# Side-chain substitutions in a minibinder against a Piromyces CAP-Gly protein

The target is a CAP-Gly domain-containing protein from Piromyces.

Target sequence: MASRKRLSSMSSTSSNNEEIPINSIVKVKSTGLEGILLYAGKTDFKDGIWYGIRLFNEGQGKNNGSVNGVYYFDCPPNSGVFVLRKNIELIEAYNPAPVVNQFTPPQSPYGIT

Starting binder sequence: SARFQFLQGVAERVKGKNIDELKENTSKPKSEFGPILLEKVRSILSKEFGITEEKDVQTVHQALLIAWYLLKKKAEAAAQ

A model of the two together, with the target as the first chain:
């Protein structure tokens, strides 16, 4: 029961595969079209890790974020595409560190805040 | 889906009423303005539309973020 494995992973930055954060702005290299990355993971339509992008200009994509009835992300009709990692250029990474008190209202022992 | 189409309509109304704020923030990077816009959208949806479900908030936020980014690209091109 090596739950220790989770603790070690916590400290070790499990590695470093150029992961692109969700909500990053990306470009599809093969078409030059730009959009927001909204999905990264396995899919039912093909093997491999696929990247779902909502293109900025509607109508230039292939899907609405679902393929063959399986939902992956939301976008307008004909505005989404799925591509492999090698076809993506990162334009601006989403940086999730806004400092606004992290949504933890002061940890008041009274519970009202 | 009908819910997504409804939310796209909400997003268009929010975008139109807040277009000047989007324009005023085109000099910021997405990493700074994206979270600010999310909280603005969350507040507007809650107060004006009664919408609080996080998936719905994210849907409207994405639409406004796209609108803002297109304005940002236009502003950058005009300044160069």
């Amino acid at each position: 029961m090596a739950s220790r494995k989770r603790l070690s992973s916590m400290s070790s930055t499990s590695s470093n595969n150029e992961e692109i954060p969700i909500n990053s702005i990306v470009k599809v290299k093969s078409t030059g079209l730009e959009g927001i990355l909204l999905y990264a993971g396995k899919t039912d339509f093909k093997d491999g890790i696929w990247y779902g992008i909502r293109l900025f200009n509607e109508g230039q994509g292939k899907n609405n974020g679902s393929v063959n009835g399986v939902y992956y992300f939301d976008c307008p009709p004909n505005s989404g595409v799925f591509v492999l990692r090698k076809n993506i250029e990162l334009i601006e990474a989403y940086n999730p560190a806004p400092v606004v008190n992290q949504f933890t209202p002061p940890q008041s022992p009274y519970g009202i805040t | 889906s009908a819910r997504f189409q409804f939310l796209q309509g909400v997003a268009e109304r929010v975008k139109g009423k807040n277009i000047d704020e989007l324009k005023e923030n085109t000099s910021k990077p997405k990493s700074e303005f994206g979270p600010i816009l999310l909280e603005k959208v969350r507040s507007i949806l809650s107060k004006e539309f009664g919408i609080t479900e996080e998936k719905d908030v994210q849907t409207v936020h994405q639409a406004l973020l796209i609108a803002w980014y297109l304005l940002k690209k236009k502003a950058e091109a005009a300044a160069q």

All structures and binding effects described here are computed, and none has been measured.

## Ser46Ala and Ile66Val

The first variant combines Ser46Ala and Ile66Val in the binder, and the pair is predicted to strengthen binding. Position 46, in helix 2, makes no lasting target contact as either residue. In helix 3, Ile66 lies against the target's Ile36, Arg54 and Phe56, while the shorter valine keeps only Arg54 and Phe56. The binder's Ser31 also gains a backbone hydrogen bond to target Glu92. This variant alone cannot apportion the credit, and both substitutions are carried forward.

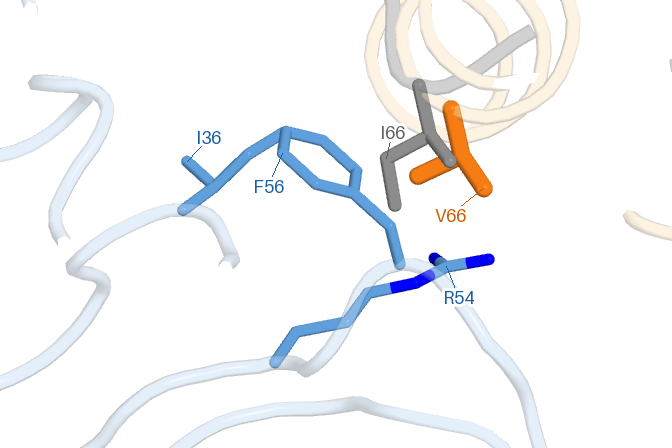
Ile66Val beside Ile36, Arg54 and Phe56, with the old side chain in gray, the new one in orange and target residues in blue. In every panel, a dashed line is a polar contact in that particular model; the discussion ignores those that don't recur across predictions.

## Phe4Leu

Phe4Leu, in binder helix 1, is predicted to weaken binding greatly. The phenylalanine ring rests on a target loop formed by Asp74, Cys75 and Pro76, and with leucine no reliable binding arrangement emerges. Aromatic rings stack well against proline and peptide bonds, so hydrophobicity without that flat face may be insufficient here. Phe4 stays.

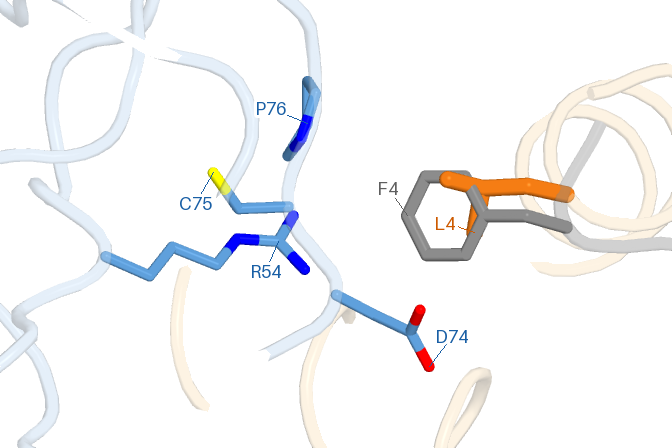
Phe4Leu with target residues Arg54, Asp74, Cys75 and Pro76.

## Val66Ile

Restoring isoleucine with Val66Ile, while keeping Ala46, comes out behind in the prediction. The extra carbon reaches target Ile36 again, alongside Arg54 and Phe56, and binder Gln62 gains a hydrogen bond to target Asn23. These added contacts do not explain the setback, though the smaller side chain may simply fit more comfortably. With position 66 now tested alone, valine is the preferred residue and is retained.

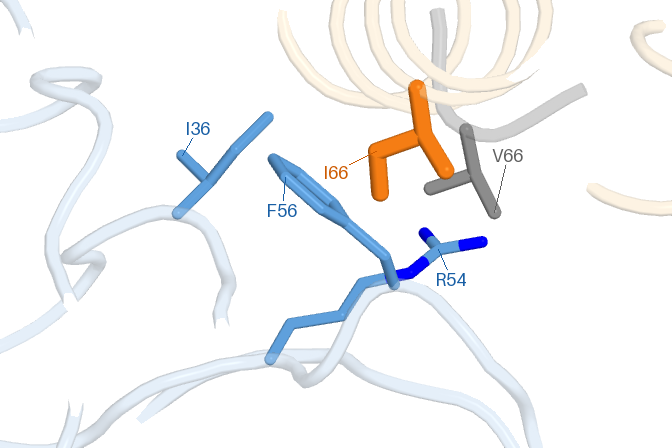
Val66Ile with target residues Ile36, Arg54 and Phe56.

## Tyr69Asn

For Tyr69Asn, in binder helix 3, the predicted effect is strongly negative. Tyrosine covers the target's Ile25 and Phe56, and the asparagine variant cannot be placed on the target with confidence. A short polar amide is probably a poor replacement for a broad ring over these hydrophobic side chains.

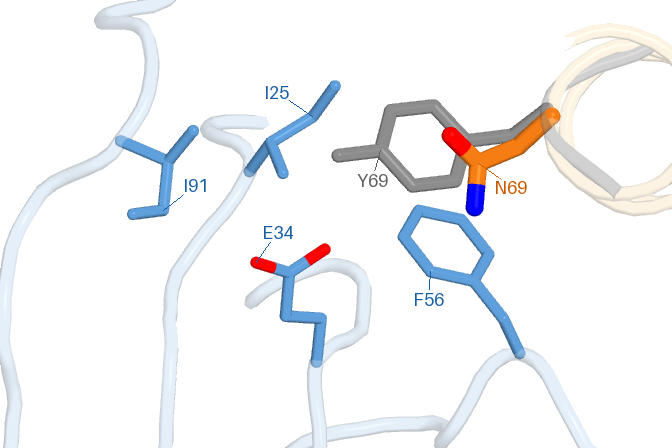
Tyr69Asn with target residues Ile25, Glu34, Phe56 and Ile91.

## Phe4Tyr and Val66Ile

Together, Phe4Tyr and Val66Ile are predicted to be very damaging. They alter the binder's ring on the target's Asp74–Pro76 loop and its valine against Arg54 and Phe56, and the resulting complex is too uncertain to interpret. Isoleucine alone gives a milder setback, which casts suspicion on the tyrosine hydroxyl, although the combination could be responsible.

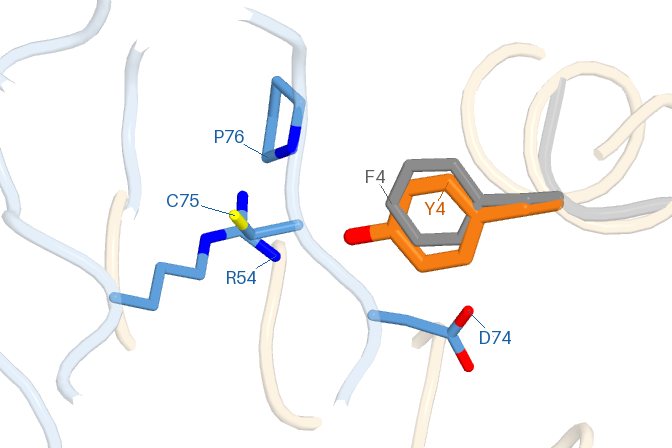
Phe4Tyr with target residues Arg54, Asp74, Cys75 and Pro76.

## Phe4Trp

The Phe4Trp variant falls far behind in the prediction. Tryptophan keeps an aromatic face where the binder meets target Asp74, Cys75 and Pro76, yet it yields no dependable model of the complex. Taken with the leucine result, this suggests that the loop suits a particular size and shape of ring.

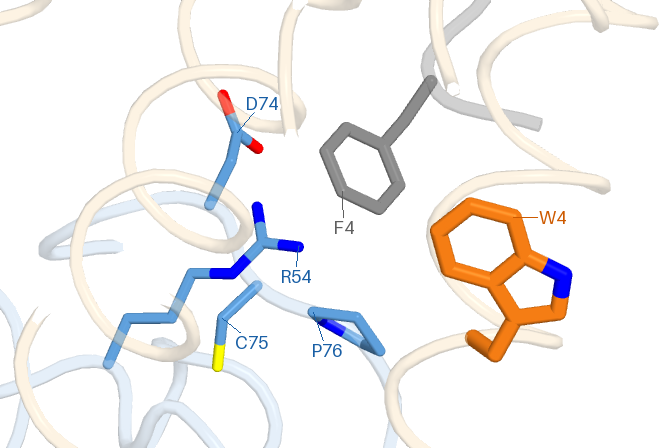
Phe4Trp with target residues Arg54, Asp74, Cys75 and Pro76.

## Ala63Val

Ala63Val is predicted to be very harmful. This alanine in binder helix 3 only grazes target Arg54, but with valine the binder's placement becomes uncertain. The branched side chain may crowd the interface, or it may suit the helix less well than alanine does. A lightly contacting position does not necessarily have room to spare.

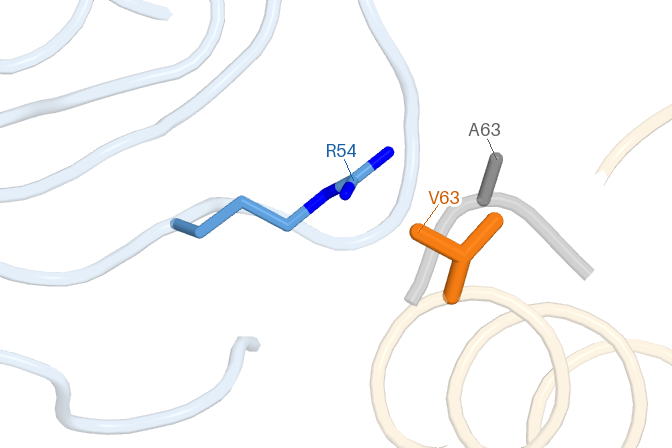
Ala63Val with target residue Arg54.

## Phe4Arg

With Phe4Arg, predicted binding is much weaker. Arginine could in principle pair with target Asp74, but no convincing complex forms in the model. A flexible, charged side chain apparently cannot replace the phenyl ring's packing across Asp74, Cys75 and Pro76.

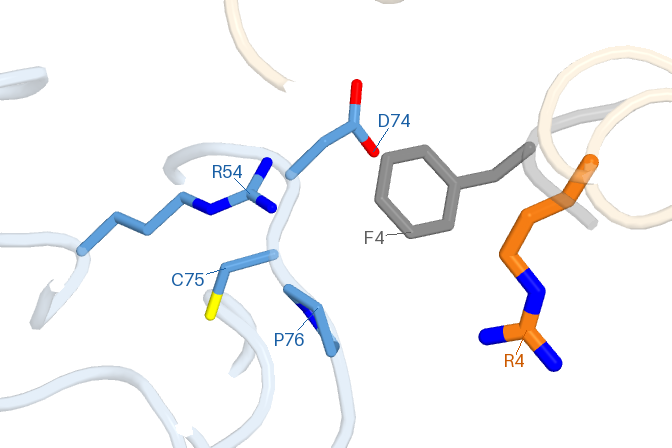
Phe4Arg with target residues Arg54, Asp74, Cys75 and Pro76.

## Tyr69Asp

The predicted effect of Tyr69Asp is sharply negative. Like asparagine, aspartate removes the binder's ring from target Ile25 and Phe56 and leaves the binding geometry unresolved. A carboxylate is costly to bury, but since the neutral amide also fares badly, loss of the ring is the simpler explanation.

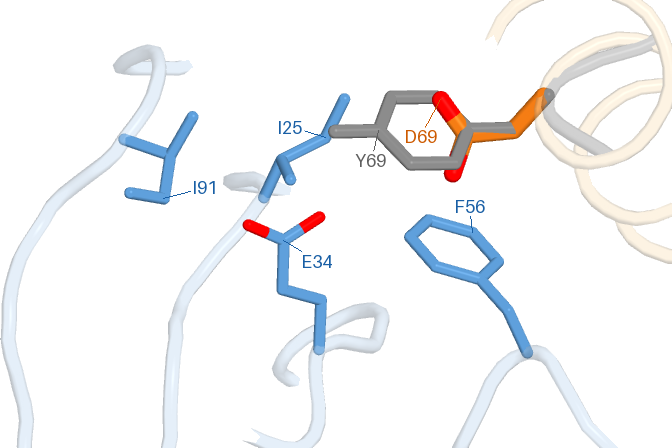
Tyr69Asp with target residues Ile25, Glu34, Phe56 and Ile91.

## Gln62Tyr

Gln62Tyr, in binder helix 3, is predicted to weaken binding severely. Glutamine lies against target Leu38, whereas the tyrosine variant finds no well-defined position on the target. Although leucine is usually a good neighbour for a ring, this site may not accommodate something so broad and rigid.

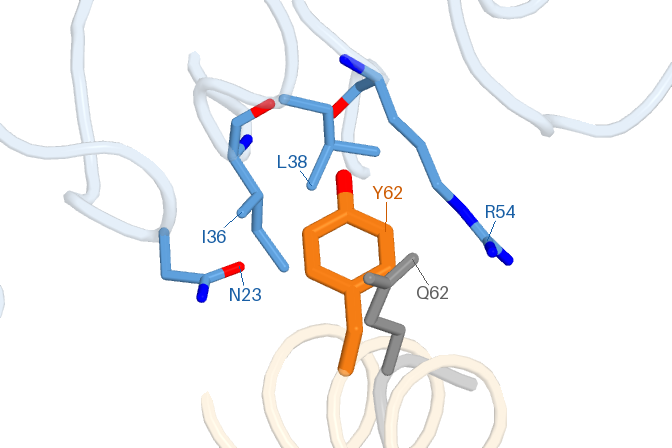
Gln62Tyr with target residues Asn23, Ile36, Leu38 and Arg54.

## Phe4Tyr and Tyr69Phe

Pairing Phe4Tyr with Tyr69Phe is predicted to be highly damaging. The binder gains a hydroxyl at the target's Asp74–Pro76 loop and loses one from the ring over Ile25 and Phe56, and no trustworthy complex results. Both variants containing Tyr4 do poorly, but neither isolates it, so the effect of Phe69 alone remains open.

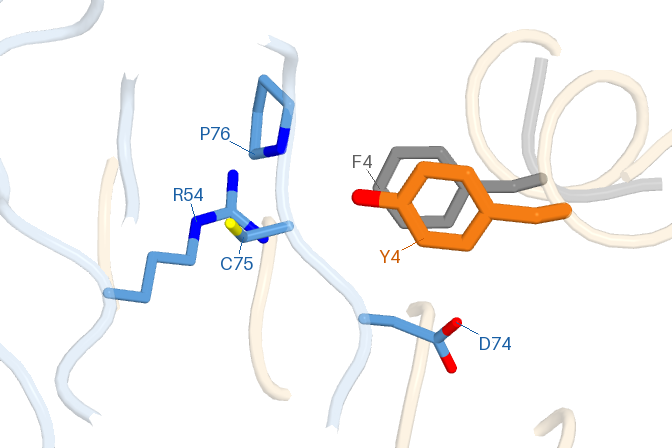
Phe4Tyr with target residues Arg54, Asp74, Cys75 and Pro76.

## Lys73Ile

Lys73Ile comes out well behind in the prediction. Lys73, toward the end of binder helix 3, forms a salt bridge with target Glu34. Isoleucine has neither the reach nor the charge for that pairing, which plausibly explains why the binder no longer docks convincingly.

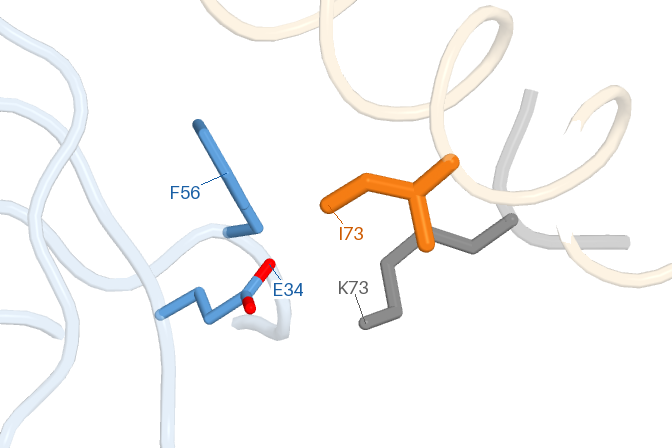
Lys73Ile with target residues Glu34 and Phe56.

## Lys73Trp

Lys73Trp is predicted to do serious harm to binding. Tryptophan offers a large surface but cannot form the salt bridge to target Glu34, and the modelled complex is again unreliable. Two very different neutral replacements giving the same result suggest that the positive charge matters.

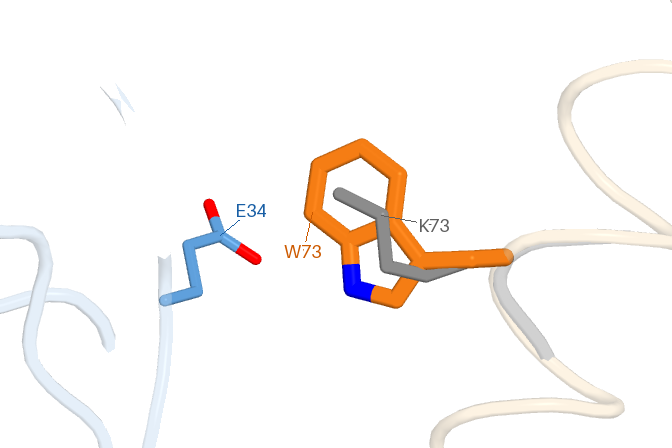
Lys73Trp with target residue Glu34.

## Leu65Ile

Leu65Ile, in binder helix 3, is predicted to strengthen binding greatly. Leucine only brushes target Ile36, and isoleucine has no persistent target contact in this variant, so direct packing does not explain the gain. One helical turn away, the binder's Tyr69 acquires a hydrogen bond to target Glu92. Moving the side-chain branch closer to the backbone may subtly adjust how the helix sits. This becomes the best design so far, carrying Ala46, Ile65 and Val66.

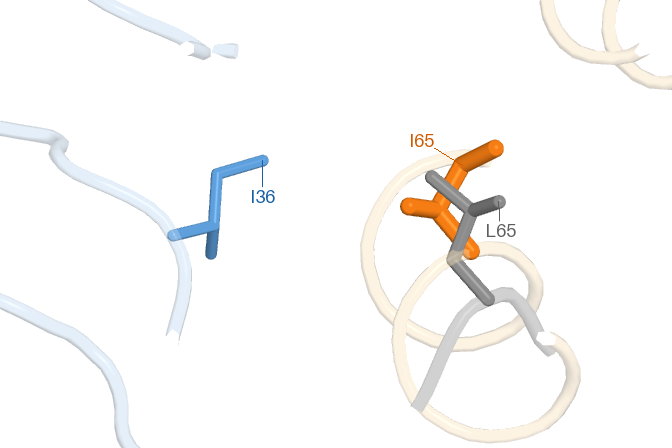
Leu65Ile with target residue Ile36.

## Lys55Leu

On this new background, the predicted effect of Lys55Leu is heavily negative. Lys55, early in binder helix 3, makes only glancing contact with target Asp74, yet the leucine variant has no credible docked arrangement. So slight a contact explains little, though the lysine may offer a longer-range attraction to the acidic residue.

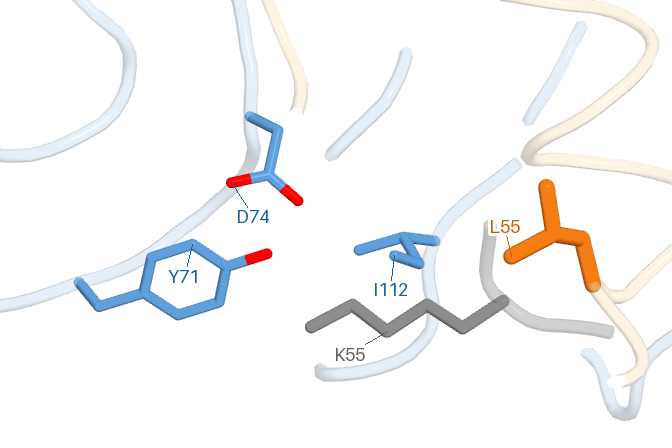
Lys55Leu with target residues Tyr71, Asp74 and Ile112.

## Gln62Ser

Gln62Ser is predicted to weaken binding substantially. Serine gives up glutamine's packing on target Leu38 and hydrogen-bonds to Asn23 instead, and the binder shifts. Its Arg3 now forms a salt bridge with target Asp74, Lys55 meets Tyr71, and Gln58 hydrogen-bonds to Asn23, while Tyr69 loses its bond to Glu92. The new contacts apparently do not compensate for the altered seating, and Gln62 stays.

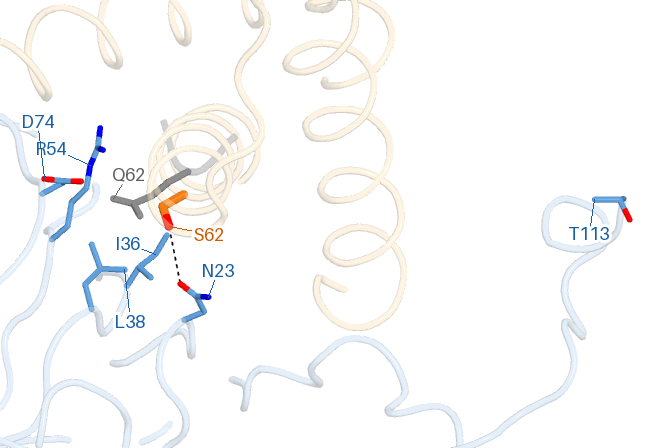
Gln62Ser with target residues Asn23, Ile36, Leu38 and Arg54.

## Tyr69Asn with Ile65 in place

Tyr69Asn, now made alongside Ile65, is again predicted to be very harmful. Here the binder's tyrosine both covers target Ile25 and Phe56 and hydrogen-bonds to Glu92, and without it the binding mode is undetermined. Asparagine can donate hydrogen bonds, but it probably lacks the reach and surface to do the tyrosine's job.

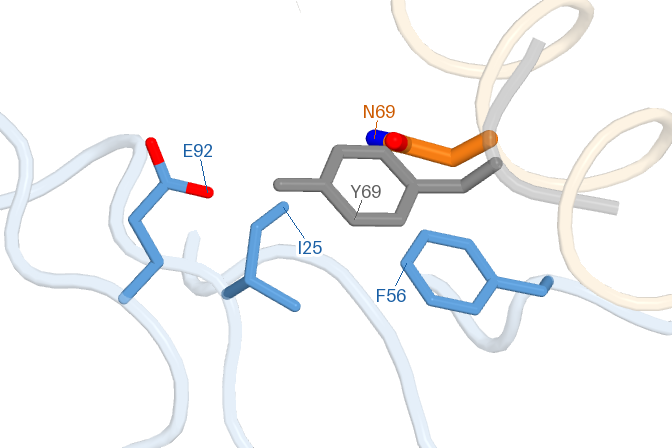
Tyr69Asn with target residues Ile25, Phe56 and Glu92.

## Gln62Arg

Gln62Arg ends up far behind in the prediction. Arginine keeps the contact with target Leu38 and extends to Asn23 and Ile36, but the binder moves. Its His61 and Ile65 meet target Tyr94 and its Trp68 meets Glu92, while Phe4 comes away from Asp74, Cys75 and Pro76 entirely. The local gain seems to cost the helix 1 anchor. With tyrosine, serine and arginine all disfavored, glutamine may have the size and flexibility that seat the binder best.

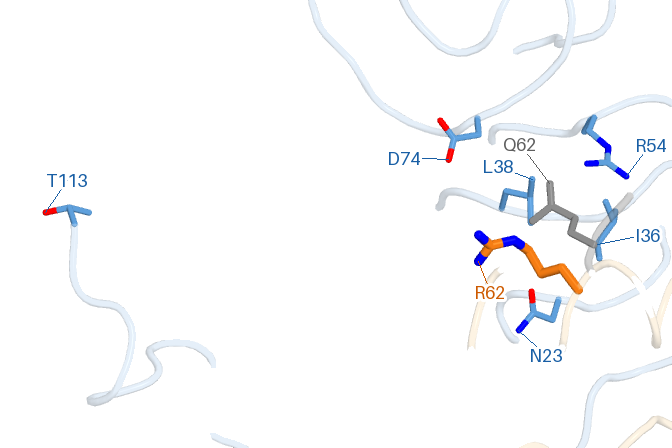
Gln62Arg with target residues Asn23, Ile36, Leu38 and Arg54.

## Lys30Leu

Lys30Leu, in binder helix 2, is predicted to be highly advantageous. Lysine hydrogen-bonds to the backbone of target Asn23, lies against Ile25 and makes a backbone hydrogen bond to Glu92. Leucine gives up the Asn23 bond, keeps the Ile25 and Glu92 interactions, and spreads its packing over Ser24, Glu92, Ala93 and Tyr94. A compact hydrophobic side chain probably fills this patch better, with no charge to desolvate.

Nearby, binder Ser31 trades its bond to Glu92 for a backbone-to-backbone hydrogen bond with target Ala93, and binder Pro35 settles against Tyr94. Binder Arg3 gains a salt bridge to Asp74. Tyr69 loses its hydrogen bond to Glu92, so that bond appears dispensable. Leu30 is kept.

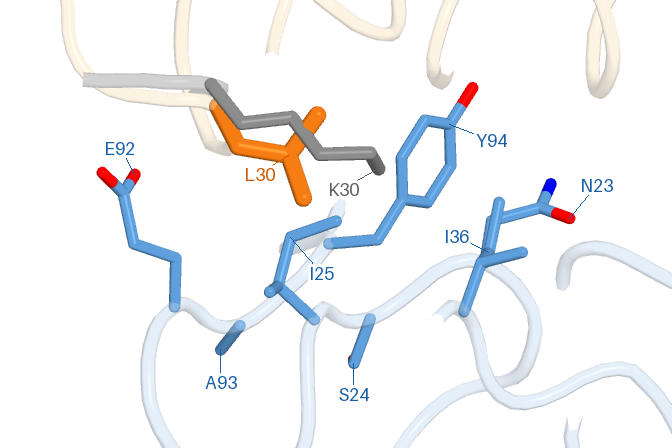
Lys30Leu with target residues Asn23, Ser24, Ile25, Glu92, Ala93 and Tyr94.

## The final design

The best design overall carries Lys30Leu, Ser46Ala, Leu65Ile and Ile66Val. It is predicted to bind much more strongly than the starting design, with a confidently modelled interface.

Final binder sequence: SARFQFLQGVAERVKGKNIDELKENTSKPLSEFGPILLEKVRSILAKEFGITEEKDVQTVHQALIVAWYLLKKKAEAAAQ

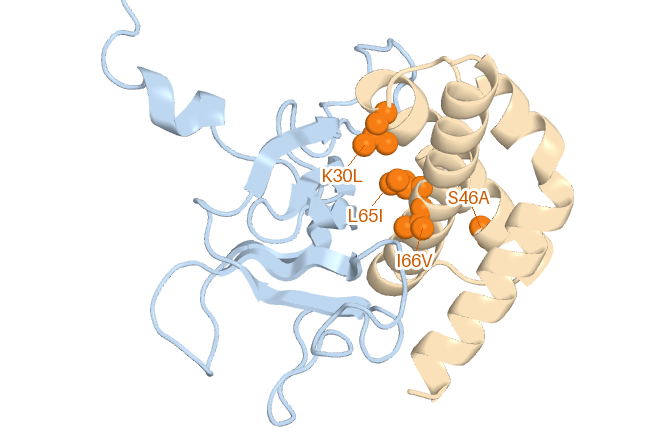
The final complex, with the target in pale blue, the binder in pale orange and side chains that differ from the start as orange spheres.

## What the target wants from a binder

The predictions favor a hydrophobic centre built around target Ile25, Ile36 and Phe56. Binder position 69 needs a large ring over Ile25 and Phe56, as tyrosine provides, and should not be short and polar. Valine is preferred to isoleucine at 66, where it joins Leu70 against Phe56. Isoleucine is preferred to leucine at 65, and in the final model it contacts target Asn23, Ile36 and Tyr94. Position 62 favors glutamine, which packs against Ile36 and Leu38 and hydrogen-bonds to Asn23, while position 63 does better as alanine than as valine.

Helices 1 and 2 each supply an anchor. At binder position 4, the predictions favor phenylalanine on the target's Asp74–Pro76 loop over leucine, tryptophan or arginine, with tyrosine suspect but never tested alone. At position 30 they favor leucine over lysine, beside backbone hydrogen bonds to target Glu92 and Ala93.

The target's acidic residues are matched by positive charges on the binder. Lys73 pairs with Glu34, and hydrophobic replacements are strongly disfavored both there and at Lys55, which finally rests against target Tyr71. Arg3 pairs with Asp74 and Lys72 with Glu92, although neither is tested by substitution, nor is Leu70. Above all, the predictions favor a close fit that keeps these regions engaged together, and they discourage adding contacts at one site at the cost of displacing another.